Antibody Fv design against a Gp16 family phage-associated protein

An arginine in a strongly basic loop stood out in the site on this target, a Gp16 family phage-associated protein from Burkholderiaceae. The heavy chain of the starting antibody Fv faced that loop, while the light chain met the beginning of a nearby helix.

Target: MALKTLEEVRAEFDRCGVSVSSWAVKHGIPRNIVNGVLQGRLKGKRGHAHNAAVLLGLKDGVVNREEAREPDLCEVLPAREG

Starting design: VH: QVQLQESGPGLVKPSETLSLTCTVSGFSIDDYFWHWVRQAPGKGLEWLGVIYDKGYTEYNTPFTSRLTISVDTSKNQFSLKLSSVTAADTAVYYCARADDQVIDHWGQGTLVTVSS VL: EIVLTQSPDFQSVTPKEKVTITCRASQSVGRFLHWYQQKPDQSPKLLIKHASTLESGIPSRFSGSGSGTDFTLTINSLEAEDAATYYCQQNFDSPFTFGQGTKLEIK

This is the structural model for those sequences.
């Protein structure tokens, strides 16, 4: 799978009209962390920042579930086409 | 064991800059997020700001023009500078570590008095 | 800014009683609400993270519940050493905020 750039991910939020806040609530990640990842201000090494980076397609990895939520292919982050 | 120790002058004159350093032992400063929190005598806790693992900072709204938080990774330290202080800035200042943005360790606190 | 309002501000309690402290957020913080204990002349100490997860080393008589806007800290059989001020704190969004505190005293 090809990783996305920050610019691509931000453009997807705009295209789908989904707010960072609603995405954060849906995935159980603090809004400040999601925003920090989207601004390129966090390394995304572990915890919620890591999970956000993976779910957004910015990092290859496995989501660490402290409070399990099903990963959702949302309209903001379109599914990878086969 | 994580140990956080605030250091700096306990007395600062009005209009000058309050400057504090937090020395971190037991962990690399690069692996966590670092906060400053203060508490005026007899009052509640007031969040001041945080520095993240890429050096980005966030400050509480009243402090955005006066507050600077910075990191010196070579000394395993982070610091606070608060400019143009008044008596209202008299407080105990705490440095704190956050793991995944949950503050889980606090320094012992240092009282800073702003007085002529 | 997310305002956290605790209730009560102050409570005088008898040892062995159950104590309940509430925290209400002005908007949803999900589960990103944490509880701290501060004894006189001491630094705050983390008790409960993410609404209900007990921090390591904290006695099991402490518990937390809630999500969204309404949260509760419970002490099931108060000990004398629990006399302290208790704060809720949210880290869902910046600026991070604390409740005004709830002071517990022993009768």

All structures and outcomes here came from computation, not from experiment. Binder residues carry H: or L: for the heavy or light chain, target residues have no prefix, and numbering is sequential along each chain. Each variant was built on the best design so far and compared with it.

1. H:Y32N + H:Y56N + H:D100G + L:R31T replaced a tyrosine lying against R46, a tyrosine hydrogen-bonded to R41, an aspartate touching G47 and hydrogen-bonded to H48, and an arginine paired with E67. The predicted verdict for binding was severe impairment, and the starting design was kept. No reliable pose emerged. Shortening so many interface side chains probably removed too much support, but no single replacement could be blamed.

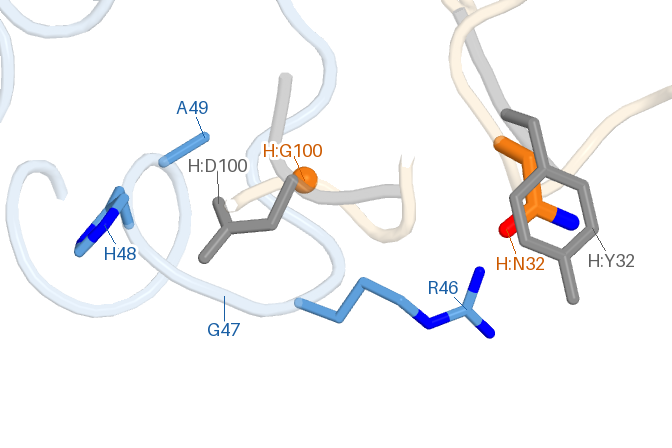
H:D100G and H:Y32N near R46, G47, H48 and A49, with old side chains gray, new ones orange and target residues blue. Dashes in these pictures mark polar contacts in a single prediction; the text follows the consensus of the predictions, so the two can differ.

2. L:D93R reversed the charge of an aspartate in CDR-L3 that formed a salt bridge with R31. The variant led to a loss of predicted affinity and was dropped. The new arginine still lay against R31, so repulsion had probably taken the place of attraction.

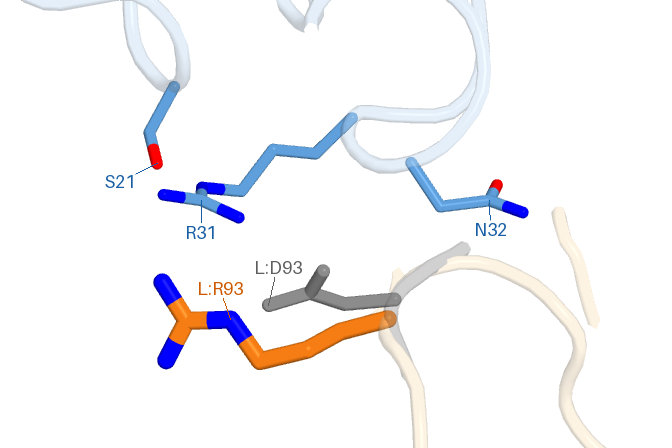
L:D93R beside S21, R31 and N32.

3. H:F33D + H:K54L + H:G55E + H:Q101N spanned the heavy-chain CDRs. H:F33 had rested on L42 and H:Q101 on I33. H:K54 had run along R41, L42 and K43 and hydrogen-bonded to the G40 backbone, while H:G55 had no lasting contact. In the model, these replacements made the binder stickier toward the target, and they were carried forward. H:D33 grazed R46, H:E55 grazed K43, H:L54 had no stable partner, and H:N101 met P30. Elsewhere, H:Y52 gained contact with I33, H:Y56 reached L42, and H:E58 hydrogen-bonded to N32. The H:D31 salt bridge to K45 disappeared, as did the packing of H:Y32 against R46 and H:D53 against K43. A more negative surface plausibly suited the basic loop, though the credit belonged to the set.

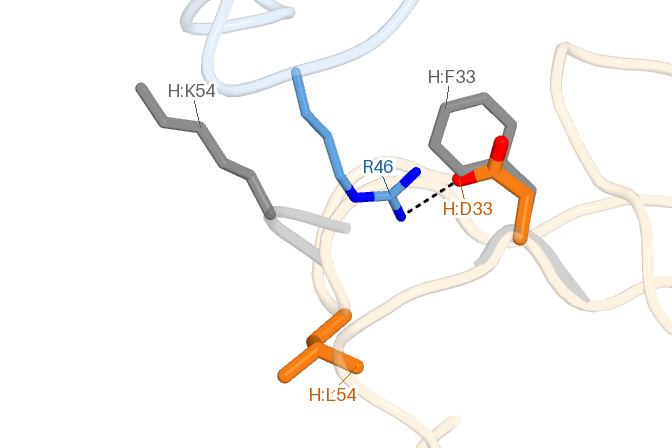
H:K54L and H:F33D with R46, the old binder laid onto the new pose.

4. H:D30R + H:Y32D + H:Y56V + L:F32M changed two residues that skimmed R46, the tyrosine against R41 and L42, and a phenylalanine covering G28, I29 and P30. With these introduced, computed binding was greatly impaired, and the variant was discarded. H:R30 made a backbone hydrogen bond to R46, H:D32 had no persistent contact, and H:V56 retained only L42. L:M32 covered the same patch as before, and H:E58 gained a salt bridge to R41. Losing aromatic surface may have outweighed the new polar contacts, but the individual effects were not separated.

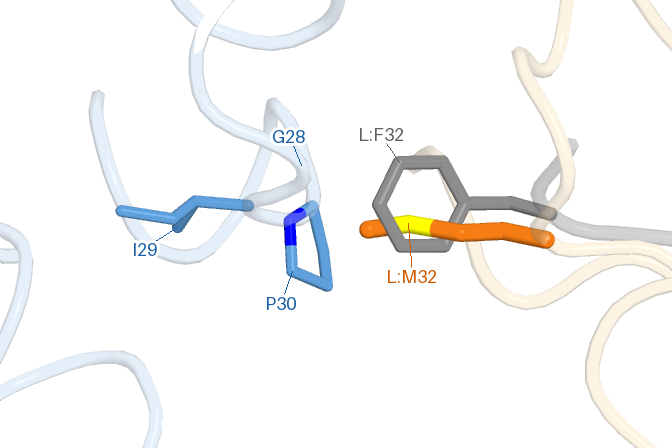
L:F32M beside G28, I29 and P30.

5. L:F32T changed only the CDR-L1 phenylalanine over G28, I29 and P30. The result was a large loss of predicted affinity, so phenylalanine stayed. Threonine merely brushed P30, although H:D53 regained contact with K43. A short, branched side chain probably could not cover this loop as a broad, flat ring did.

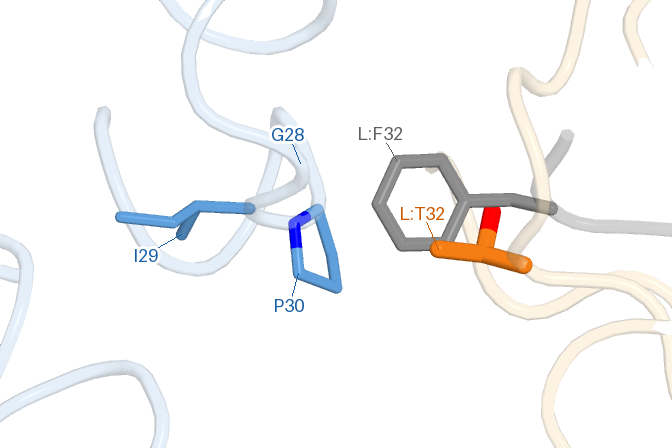
L:F32T beside G28, I29 and P30.

6. L:D93T replaced the aspartate that paired with R31 and, in this design, also hydrogen-bonded to the N32 backbone. It rendered the modelled binder less sticky and was not kept. Threonine touched R31 and hydrogen-bonded to it, but the salt bridge and backbone bond were gone. At N32, H:N101 gained a hydrogen bond and L:S94 lost contact. A neutral hydroxyl was apparently an incomplete substitute for the carboxylate.

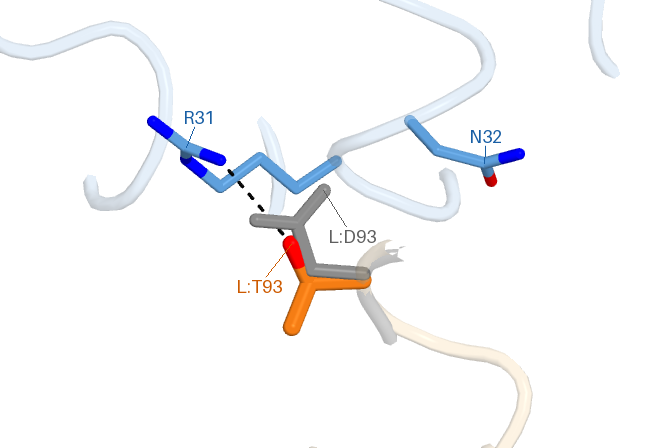
L:D93T beside R31 and N32.

7. L:F32N put a small amide in place of the ring lying across G28, I29 and P30. The computed verdict for binding was impairment, and the best design so far stood. Asparagine made only glancing contact with G28 and P30. As with threonine, the likely cost was lost packing against a largely nonpolar patch.

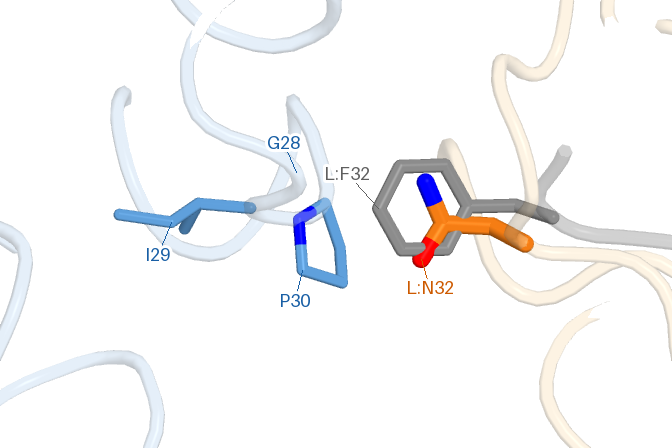
L:F32N beside G28, I29 and P30.

8. H:D30S removed a CDR-H1 charge that only just reached R46. Predicted affinity stayed about level, and the replacement was not adopted. Serine made the same marginal contact, suggesting that neither side chain contributed much.

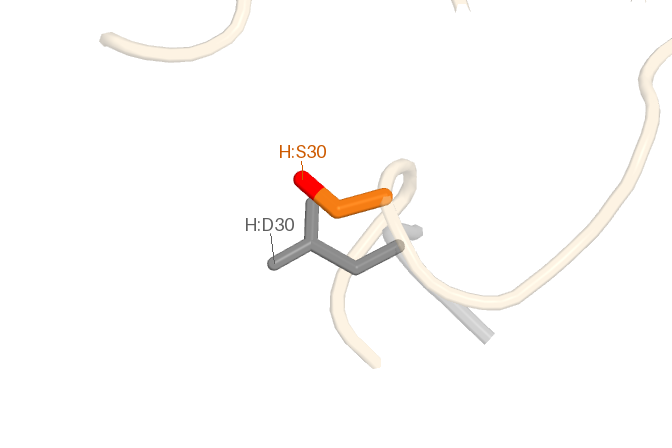
H:D30S, with no target residue close enough to be drawn.

9. H:D53E lengthened a CDR-H2 aspartate that had faint contact with L42, K43, K45 and R46. The binder was predicted to be stickier, and this variant became the best design so far. Glutamate settled against L42, K43 and K45 and hydrogen-bonded to the backbone of K43, G44 and K45, while H:Y56 gained contact with G36. Since the charge was unchanged, reach was the likely reason: an extra methylene could bring the carboxylate up to the loop's backbone NH groups.

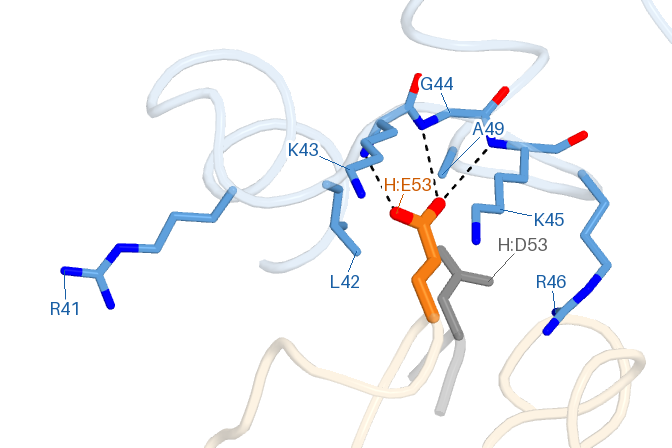
H:D53E with the target loop from R41 to R46.

10. L:D93H exchanged the aspartate engaging R31 and the N32 backbone for histidine. With this replacement, predicted binding was impaired, and aspartate was retained. Histidine lay against R31 and hydrogen-bonded to it, but made neither the salt bridge nor the backbone bond. H:E58 and L:S94 also lost their packing against N32. Taken with the arginine and threonine results, this pointed to a preference for negative charge here.

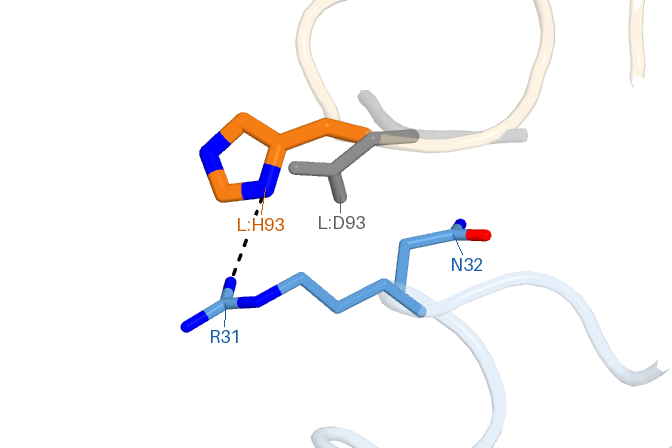
L:D93H beside R31 and N32.

11. L:T53L altered a CDR-L2 threonine with no consistent target contact. The variant came out near parity in predicted affinity and was left aside. Leucine found no partner either, probably because the position lay outside the working interface.

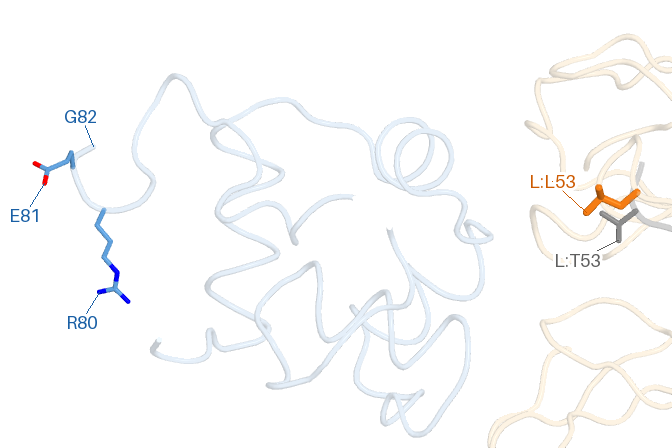
L:T53L with R80, E81 and G82.

12. H:Y56F removed the hydroxyl from the CDR-H2 tyrosine resting against G36, R41 and L42. In the model this left the binder less sticky, so tyrosine stayed. Phenylalanine kept the same neighbours, while H:E58 lost its packing against N32. The hydroxyl may have helped organize the surroundings, but the contacts did not clearly explain the result.

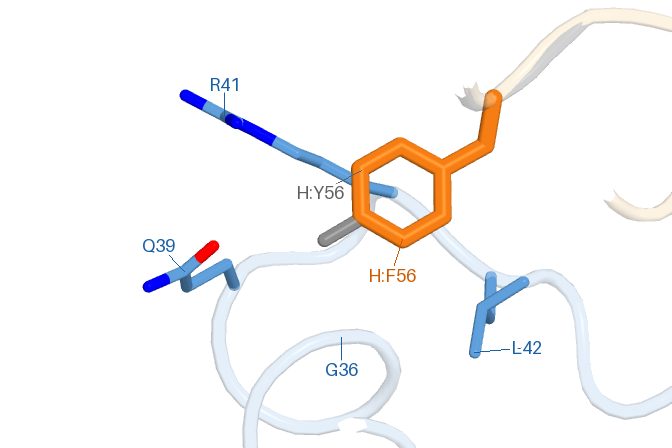
H:Y56F among G36, Q39, R41 and L42.

13. H:D33W + H:E53D + H:A98S + L:F32L replaced an aspartate by then salt-bridged to R46, the glutamate holding the backbone from K43 to K45, an alanine without a regular target partner, and the ring against G28, I29, P30 and H48. The predicted verdict was a large impairment of binding, and none was kept. The pose was too uncertain for contacts to be read. Undoing the glutamate extension probably contributed, and losing the salt bridge and the phenylalanine ring may have added to the cost.

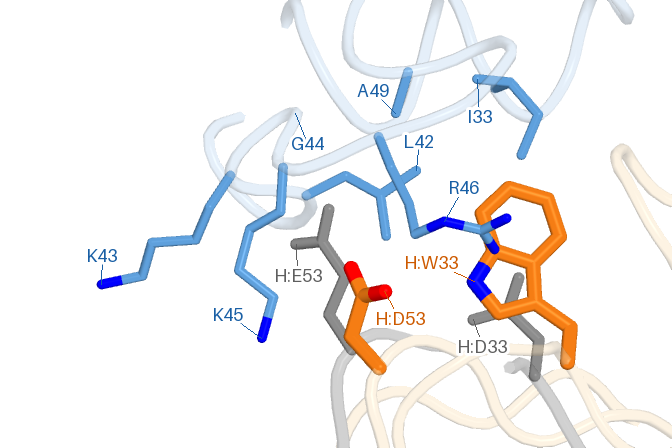
H:E53D and H:D33W with I33, A49 and the loop from L42 to R46.

14. L:N91V replaced a CDR-L3 asparagine in light contact with P30 and N32. The variant brought a gain in predicted affinity and was carried forward. Valine touched the same residues just as lightly. H:N101 gained a hydrogen bond to N32 and lost its packing against I33, and L:S94 lost contact with N32. Valine's own contacts did not explain the gain, which may have come from a small adjustment of neighbouring loops.

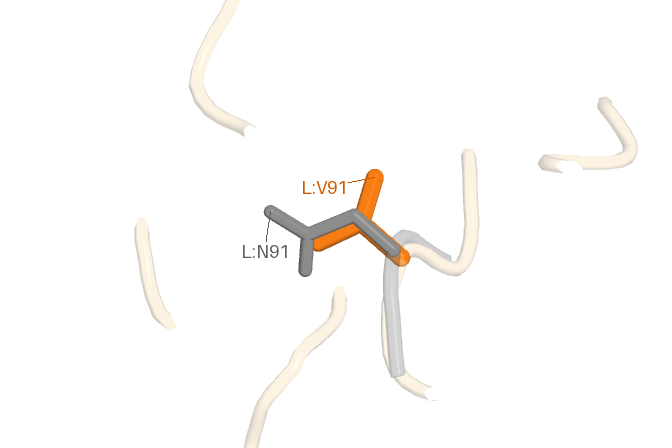
L:N91V, with no target residue close enough to be drawn.

15. H:D100N neutralized the CDR-H3 aspartate that sat against G47 and H48 and hydrogen-bonded to the H48 backbone. The modelled binder was about as sticky as before, and aspartate remained. Asparagine reproduced those contacts, suggesting that shape and hydrogen bonding mattered more here than charge.

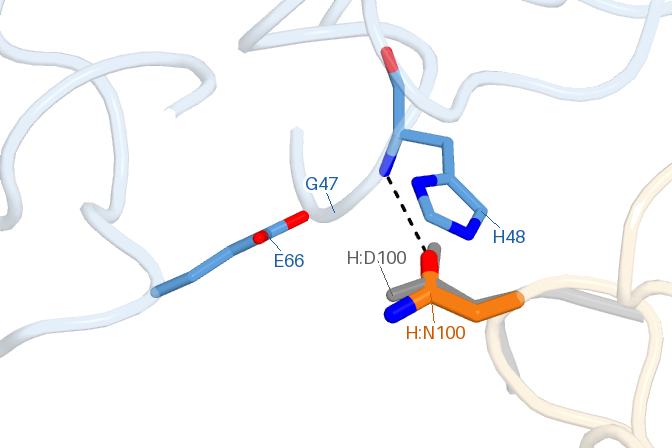
H:D100N with G47, H48 and E66.

The best design overall was variant 14, carrying H:F33D + H:D53E + H:K54L + H:G55E + H:Q101N + L:N91V. Its predicted binding was far better than that of the starting design, and its interface was modelled with confidence.

Final design: VH: QVQLQESGPGLVKPSETLSLTCTVSGFSIDDYDWHWVRQAPGKGLEWLGVIYELEYTEYNTPFTSRLTISVDTSKNQFSLKLSSVTAADTAVYYCARADDNVIDHWGQGTLVTVSS VL: EIVLTQSPDFQSVTPKEKVTITCRASQSVGRFLHWYQQKPDQSPKLLIKHASTLESGIPSRFSGSGSGTDFTLTINSLEAEDAATYYCQQVFDSPFTFGQGTKLEIK

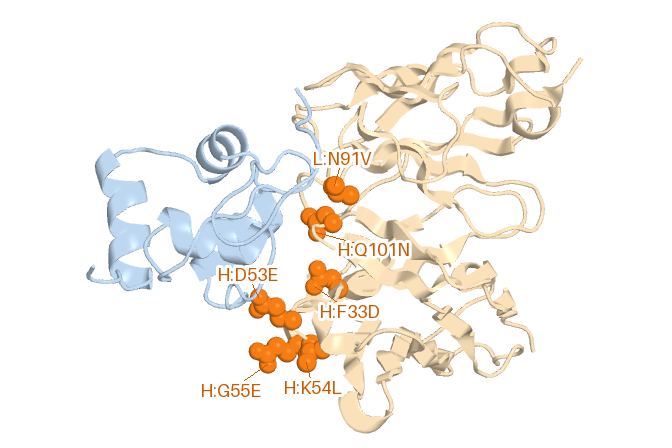
The whole final complex, with the target pale blue, the binder pale orange and side chains that differ from the start as orange spheres.

For this target, the predictions favored an acidic heavy-chain surface facing the basic loop. The clearest case was glutamate at H:53, long enough to reach the backbone from K43 to K45. In the final model H:D33 and H:D99 paired with R46, and H:E55 with K43, although none was tested alone. Tyrosine was preferred to phenylalanine at H:56, against G36, R41 and L42, whereas H:100 accepted either aspartate or asparagine beside H48.

On the light chain, the predictions favored an aromatic ring at L:32 over G28, I29 and P30, aspartate at L:93 against R31, and valine over asparagine at L:91. L:F92, L:F96, H:Y52 and H:E58 completed the contacts around R31 and N32 but were never varied. The choices to avoid were small polar side chains at L:32, neutral or positive ones at L:93, shortening H:E53, and removing the hydroxyl of H:Y56.